# Mutating a nanobody against a Bacteroidota SPOR domain-containing protein

The target is a SPOR domain-containing protein from Bacteroidota.

Target sequence: MKIIQHALFSLFVVGACYAQQLPLATKDPLIYKGCVDSACALEISFASIGSGIDGTCYVKIEHYLQKKQLKYTAKSIGREGETRLCILQMPQSKKHKHQIIKDLRKILSQGQWVSMNVP

Starting nanobody: QVQLVETGGGLVQPGGSLKLSCAASGSTSSIFRMGWYRQAPGKQRELVATMLKTGATDSEDSVKGRFTISRDNAKNTVYLQMNSLKPEDTAVYYCNALILGYESEDYWGQGTQVTVSS

Predicted starting complex, target first:
């Protein structure tokens, strides 16, 4: 029974395919498995509910990335200031990479409507 | 397109103060974040302070308490008040503006020299 309703082709069968393209939640509410853009080594997302993003968290994250000389790009993902940062490369050392993720997670834990996607 | 012009650099003695200005022109309503960066000879450019359109700010640890970023929206100008200047603050200071989009765009000023020396 693989026939998913055609009336919801854009919904269920397409939704199942799209769900595998979407990041998966983890037990940590700030962490999603898999980046939206596969070219990113790490992603940090800032959501909004109409009043903009958590600007205090954003500037702290950006400051951390620049202090660590991590190259990143910023992309608009919504009309109300929603933003995703794409970290282009992470250190090759597992220890170094885990420390960066831990540091970022700590900053994000102080923010609202923020998350991190880890490949 | 955005143009950024920095002014206010100069020579000061240690302990002195300077106020830098960055006047923005062009499509300034689209600016998401402005920032001050600096680059000393032989060093990489580093972030000094940032301000989002919403007013949120942050600054590098070595300048916290000494440097303050502020703005005048009527003039489309961002300022960096630099107090208690040290020789280590000697650098070219650059203004940067980030415009968000599907491909975000950074705009840079030409820079203004700050020299802290006896």
């Amino acid at each position: 029974m693989k026939i998913i309703q055609h009336a919801l082709f854009s919904l269920f069968v397409v939704g199942a395919c799209y769900a595998q393209q979407l990041p998966l939640a983890t037990k940590d509410p700030l962490i999603y498995k898999g980046c939206v853009d596969s070219a990113c080594a790490l992603e940090i997302s800032f959501a909004s509910i109409g009043s903009g993003i958590d600007g205090t968290c954003y500037v702290k994250i950006e400051h951390y990335l620049q202090k660590k000389q991590l190259k990143y790009t910023a992309k608009s993902i919504g009309r109300e200031g929603e933003t995703r940062l794409c970290i282009l490369q992470m250190p090759q050392s597992k220890k170094h990479k885990h420390q960066i993720i831990k540091d970022l997670r700590k900053i994000l834990s102080q923010g609202q409507w923020v998350s991190m996607n880890v490949p | 397109q955005v143009q950024l012009v920095e002014t206010g650099g100069g020579l000061v003695q240690p302990g002195g103060s300077l106020k830098l200005s960055c006047a923005a022109s062009g499509s300034t309503s689209s600016i998401f974040r402005m920032g001050w960066y600096r680059q000393a000879p032989g060093k990489q450019r580093e972030l000094v302070a940032t301000m989002l359109k919403t007013g949120a700010t942050d600054s590098e640890d070595s300048v916290k308490g000494r440097f303050t970023i502020s703005r005048d929206n009527a003039k489309n100008t961002v300022y960096l008040q630099m107090n208690s200047l040290k020789p280590e603050d000697t650098a070219v200071y650059y203004c940067n503006a980030l415009i968000l989009g599907y491909e975000s765009e950074d705009y840079w000023g030409q820079g203004t020299q700050v020299t802290v020396s006896s």

All structures and binding outcomes here are computed predictions, with no measurements behind them.

## 1. L52M/L98T

Numbering sequentially along each chain, binder L52 in CDR2 rests against target G55, Y58 and V59, while L98 in CDR3 grazes target Y58, E62 and A74. In the prediction, L52M/L98T looks like a far worse binder than the baseline, our starting design. No reliable pose emerges. Disturbed hydrophobic packing is plausible, but either mutation could be responsible.

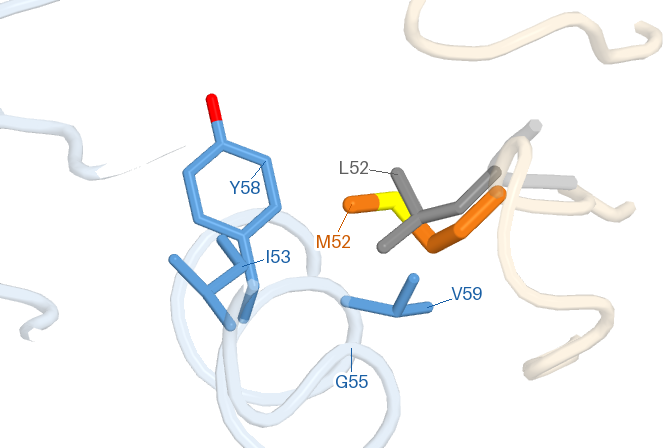
L52M beside target I53, G55, Y58 and V59, with the old side chain gray, the new one orange and target residues blue. Only one of the repeated predictions is pictured each time, with dashes for its possible hydrogen bonds; a bond that most other predictions lack is treated as absent in the text.

## 2. A56W/Y102W

Binder A56 in CDR2 sits against target G55, and Y102 in CDR3 brushes target K75. Predicted binding versus the baseline: much weaker. The model cannot place this mutant with confidence. Tryptophan may be too bulky at 56, though the pair leaves the cause open.

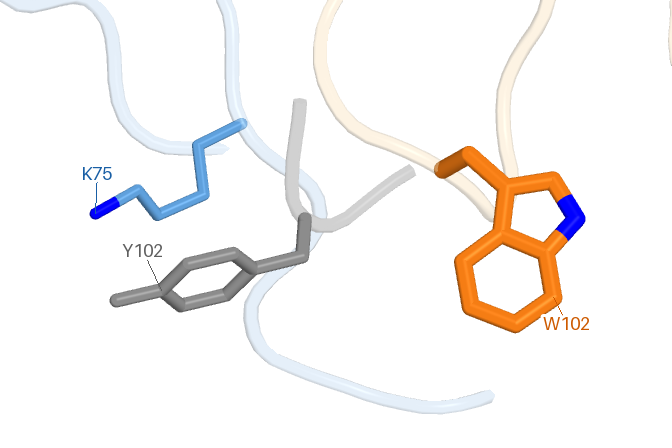
Y102W near target K75, with the mutant laid onto the baseline pose.

## 3. T54D/T57S

In CDR2, T54 has no consistent target contact and T57 lightly touches target V59. Given T54D/T57S, the model expects improved binding, so this becomes the baseline. D54 now skims target I53 and G55, and S57 keeps the light touch on V59. Such marginal contacts don't explain the gain.

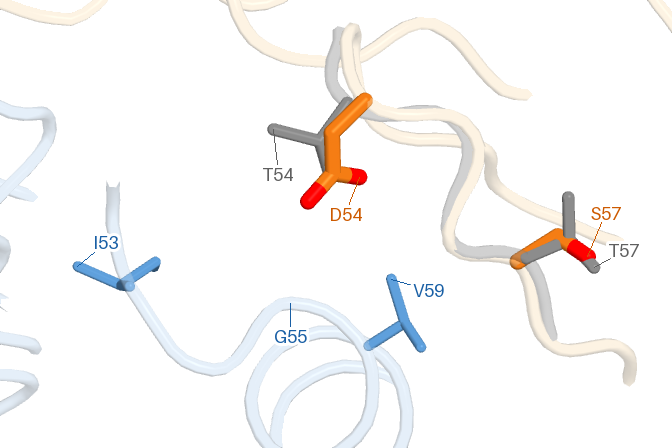
T54D/T57S with target I53, G55 and V59.

## 4. A56L

Binder A56, against target G55, now changes alone. The mutant looks like a far worse binder than the baseline in the model. It has no dependable pose. Glycine leaves the target helix's backbone exposed, so the nanobody probably approaches closely enough to fit a methyl group but not leucine.

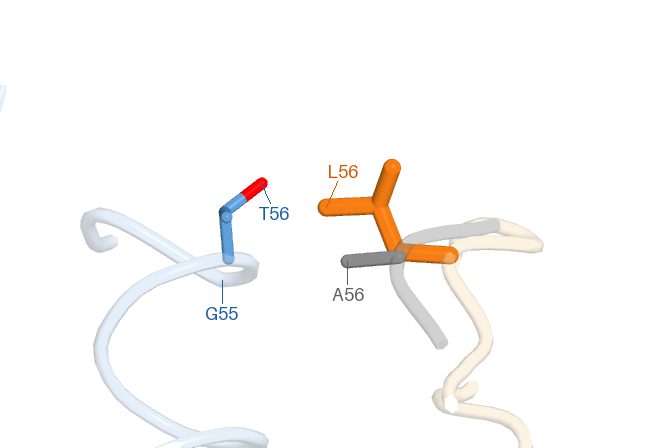
A56L beside target G55 and T56.

## 5. R33Q

R33 in CDR1 forms a salt bridge with target E62. R33Q versus the baseline: much weaker predicted binding. No convincing complex forms. Glutamine can hydrogen-bond but is shorter and neutral, suggesting that arginine's charge and reach help anchor the nanobody.

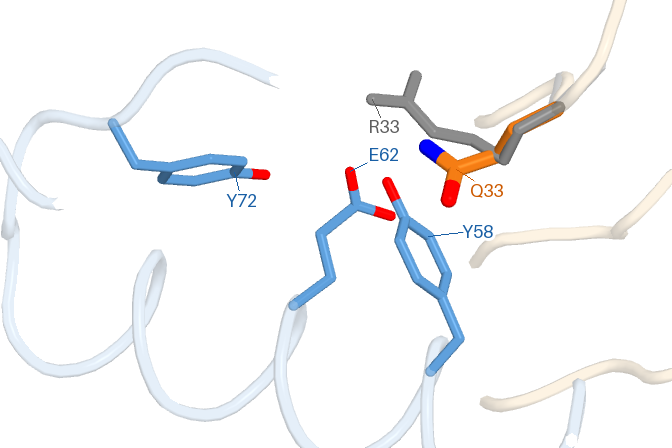
R33Q laid onto the baseline pose, with target Y58, E62 and Y72.

## 6. T28V/D106E

Neither T28 in CDR1 nor D106 in CDR3 holds a regular contact with the target. Given T28V/D106E, binding is expected to improve, and both mutations join the baseline. The new residues make no lasting contact either, so the interface offers no explanation.

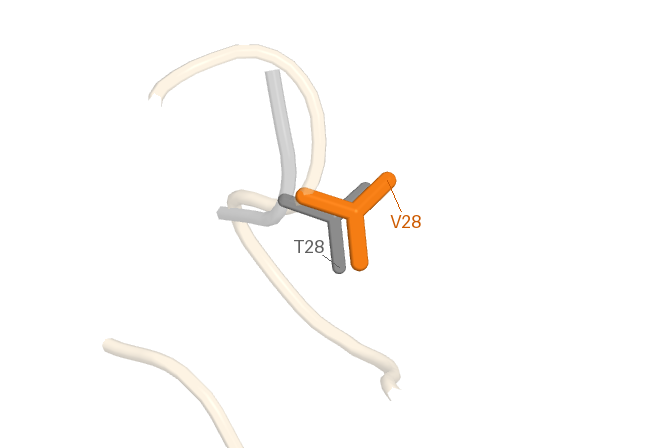
T28V, with no target residue close enough to draw.

## 7. F32L/A56G

F32 in CDR1 leans on target Y58, and binder A56 on target G55. F32L/A56G is modelled as a much worse binder than the baseline. Its placement is uncertain. Leucine gives up aromatic packing, while glycine removes a methyl group and loosens the backbone. Either could hurt.

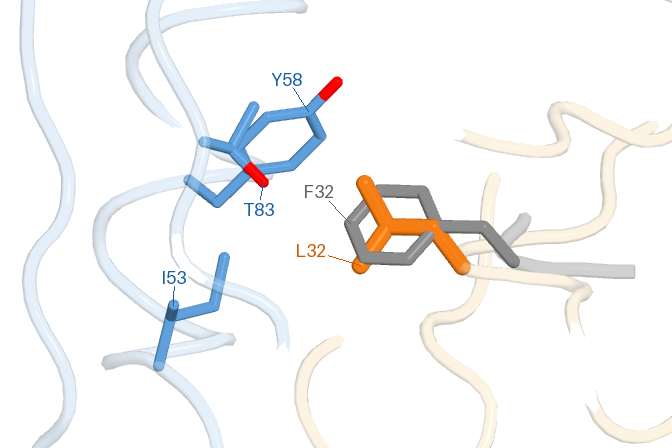
F32L among target I53, Y58 and T83.

## 8. V28T/Y102R

Binder V28 has no stable target contact, while Y102 lies against target K75 in this baseline. Computed binding versus the baseline: about equivalent, so neither mutation is kept. T28 still makes no regular contact, and R102 only brushes K75. Unless the effects cancel, neither the valine nor the tyrosine seems essential.

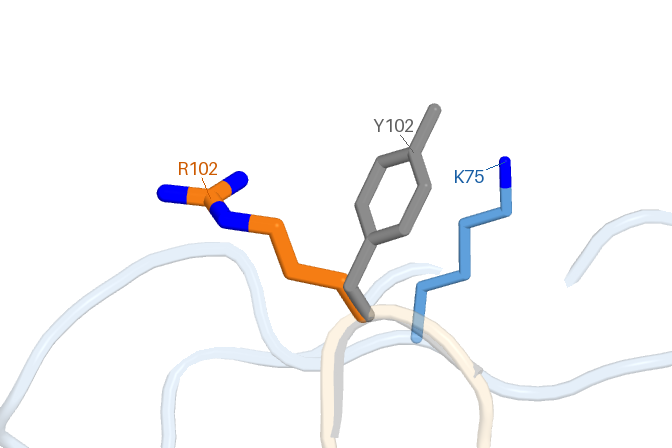
Y102R near target K75.

## 9. D54T

This reverts binder D54, which skims target I53 and G55. Given D54T, the model expects essentially unaltered binding, and D54 stays. T54 loses those light contacts, while binder L100 settles against target K75. Aspartate seems dispensable here, hinting that T57S mattered in mutant 3, though it is never tested alone.

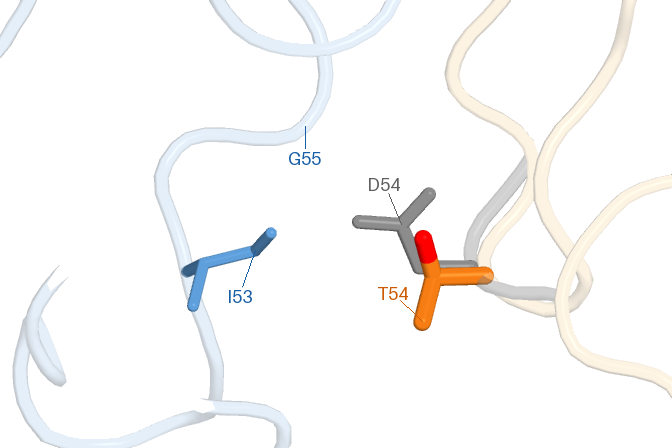
D54T beside target I53 and G55.

## 10. S104T

S104 in CDR3 hydrogen-bonds to the backbone of target A74, on a strand. S104T looks like a worse binder than the baseline in the prediction. Threonine keeps that bond, but the backbone hydrogen bond between binder G101 and target S76 disappears. The added methyl may nudge the loop out of alignment with the strand.

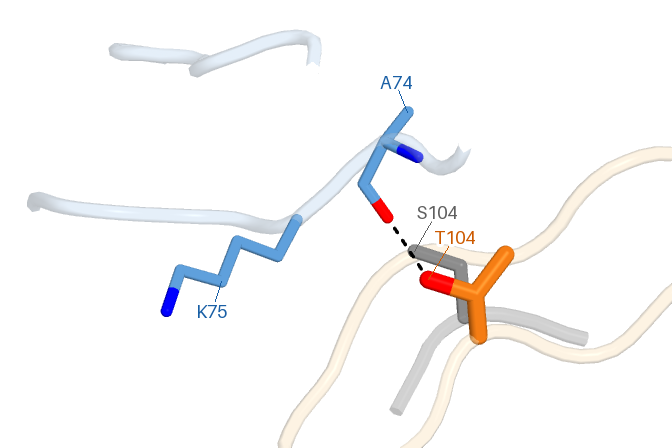
S104T with target A74 and K75.

## 11. S104D

The same binder serine, bonded to target A74's backbone, becomes aspartate. S104D versus the baseline: predicted to be weaker. D104 also hydrogen-bonds there and adds packing against A74, so the contacts don't account for the loss. One possibility is the cost of stripping water from a carboxylate.

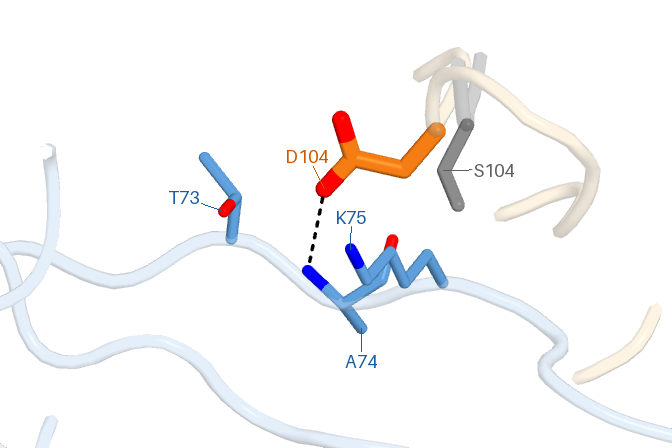
S104D with target T73, A74 and K75.

## 12. L98R

Binder L98 makes only glancing contact with target Y58, E62 and A74. Given L98R, the model expects greatly diminished binding. Yet R98 forms a salt bridge with target E62, and both hydrogen-bonds to and presses against target Y72. Elsewhere, binder D58 loses its packing against target H63. A bulky, partly buried cation sharing E62 with binder R33 may cost more than the new bonds return.

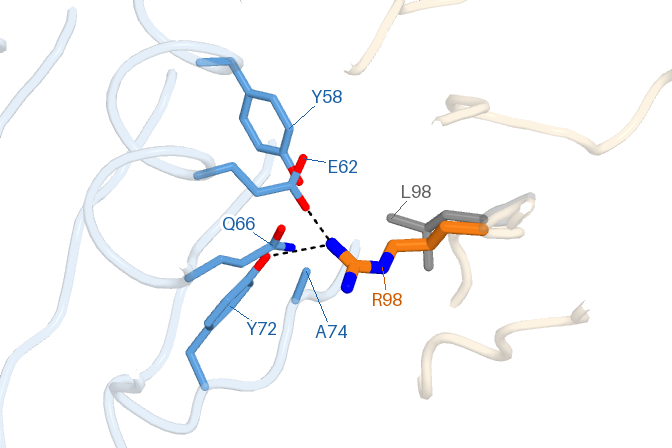
L98R among target Y58, E62, Q66, Y72 and A74.

## 13. T50V/S104W

T50 in CDR2 hydrogen-bonds to target H63, and binder S104 to target A74's backbone. T50V/S104W is predicted to be a worse binder than the baseline. Both bonds give way to packing: V50 meets target V59, and W104 spreads over target Y72, T73 and A74. Binder R33 gains packing against target E62, but framework L47 loses target Q66 and framework D61 loses its salt bridge to target K67. The extra nonpolar surface apparently fails to repay these losses, though blame can't be divided between the mutations.

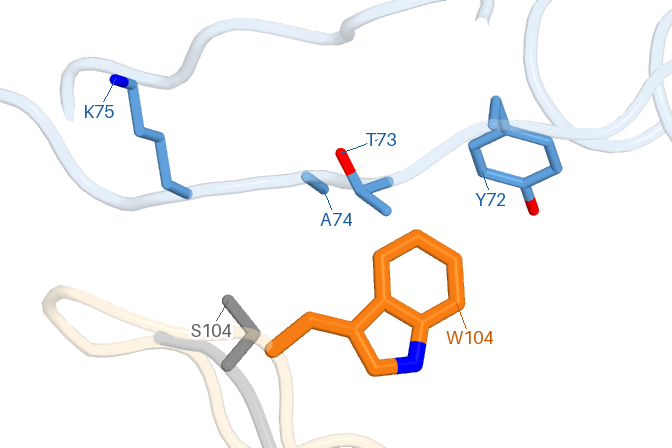
S104W alongside target Y72, T73, A74 and K75.

## 14. F32T/G101Q

Binder F32 rests on target Y58, and G101 in CDR3 pairs backbone to backbone with target S76. Modelled binding versus the baseline: far weaker. T32 makes no persistent contact, whereas Q101 keeps the backbone bond. Binder L100 even gains packing against target K75 and S76, as does binder S104 against target A74. The missing aromatic ring is the natural suspect, but replacing glycine could also strain the loop.

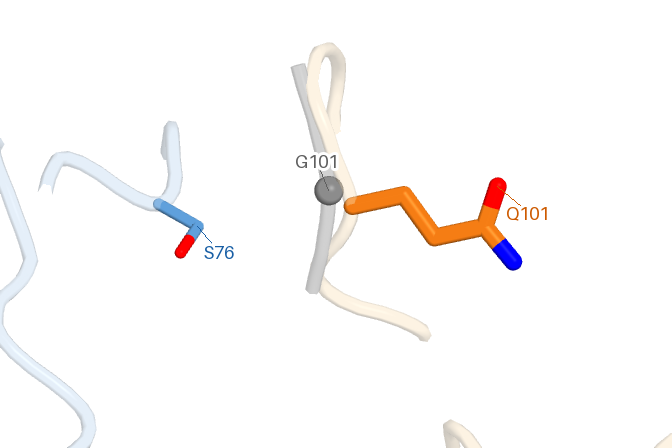
G101Q beside target S76.

## 15. D58V

D58 in CDR2 lies against target V59 and H63, with a backbone hydrogen bond to H63. Given D58V, the model expects improved binding, making this the new baseline. V58 keeps the packing without that bond, and framework E60 gains a hydrogen bond to target H63 and a salt bridge to target K67. Binder L100 picks up target K75, while binder L47 loses target Q66. Valine probably suits the nonpolar V59 surface better than a carboxylate, and removing the charge may help nearby E60 engage.

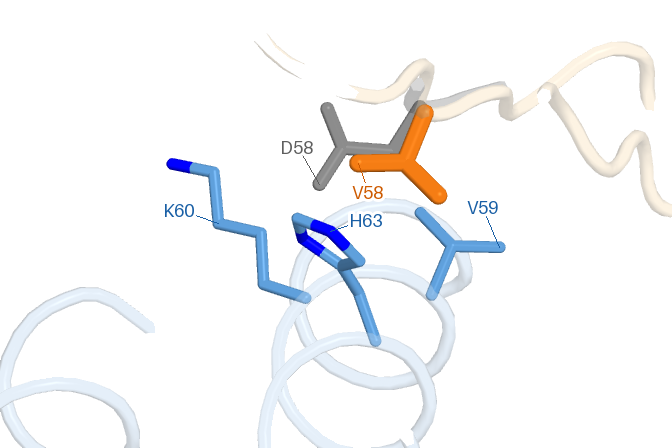
D58V with target V59, K60 and H63.

## 16. R33H/A56L

Binder R33 pairs with target E62 in a salt bridge, and binder A56 sits against target G55. R33H/A56L looks like a far worse binder than the baseline in the model. The pose shifts: H33 contacts target V59 and only hydrogen-bonds to E62, while L56 just reaches target T56. Binder L98 takes over from L52 against target Y58, binder E60 loses its bridge to target K67, and binder L100 leaves target A74. This fits the single mutants, which suggest a need for charge at 33 and little room at 56.

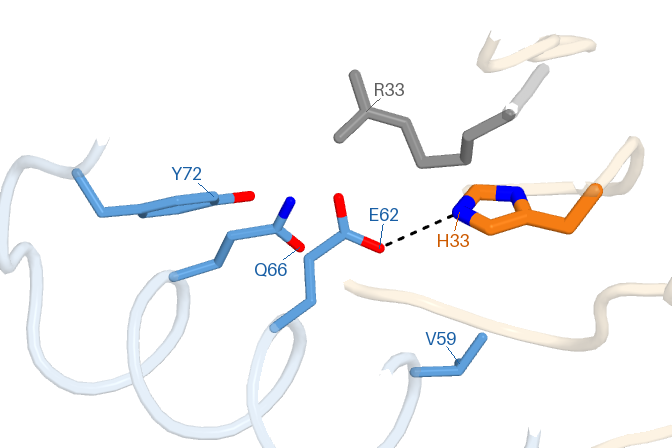
R33H among target V59, E62, Q66 and Y72.

## 17. L52Y

Binder L52 nestles against target G55, Y58 and V59. L52Y versus the baseline: much weaker predicted binding. The model finds no trustworthy pose. This patch probably favors leucine's compact, branched shape over a long ring with a polar tip, which would also fit the result for L52M/L98T.

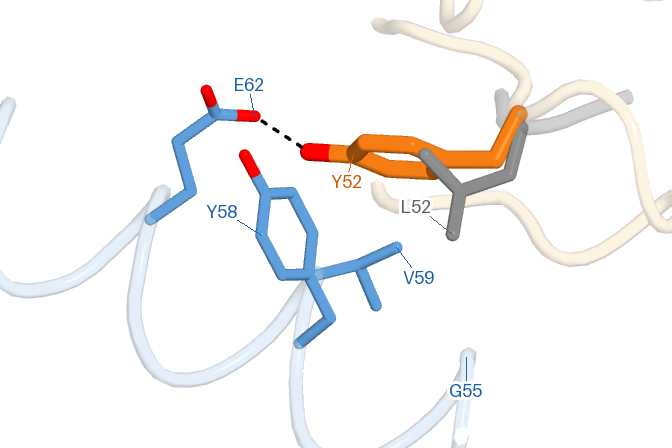
L52Y beside target G55, Y58, V59 and E62.

## The best design and what the predictions favor

The best design is mutant 15, carrying T28V/T54D/T57S/D58V/D106E. It has a confidently modelled interface and is predicted to bind far better than the start.

Final sequence: QVQLVETGGGLVQPGGSLKLSCAASGSVSSIFRMGWYRQAPGKQRELVATMLKDGASVSEDSVKGRFTISRDNAKNTVYLQMNSLKPEDTAVYYCNALILGYESEEYWGQGTQVTVSS

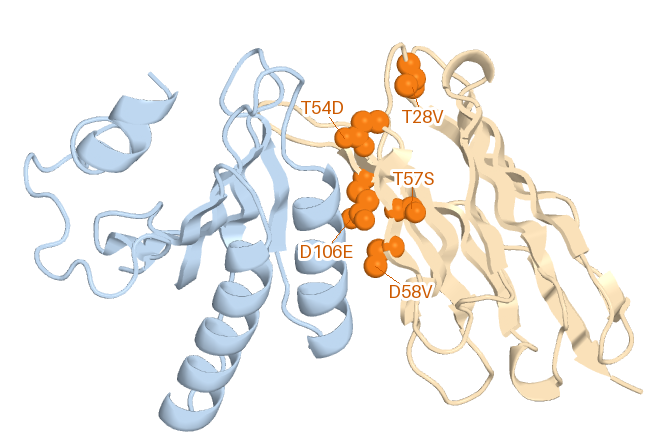
The final complex, with the target pale blue, the binder pale orange and side chains that differ from the start as orange spheres.

The predictions favor close-fitting nonpolar side chains over target I53, G55, Y58 and V59. On the binder, that means leucine at 52, alanine at 56, valine rather than aspartate at 58, and probably an aromatic ring at 32, which is only mutated in pairs.

Farther along the target helix, they favor polar partners: binder R33 for target E62, and binder E60 for target H63 and K67. Framework Y37 and Q44 hydrogen-bond to target Q66 and Q69 respectively, and framework L47 rests on H63, though none of these framework positions is tested.

At the target strand, the favored CDR3 lays L100 over target A74, K75 and neighboring T83, pairs G101's backbone with target S76, and offers a small serine at 104 to the backbone of target A74.

The predictions argue against extra bulk at binder 52 or 56, losing the charge at 33, arginine at 98, and larger residues at 104, even where a replacement adds contacts.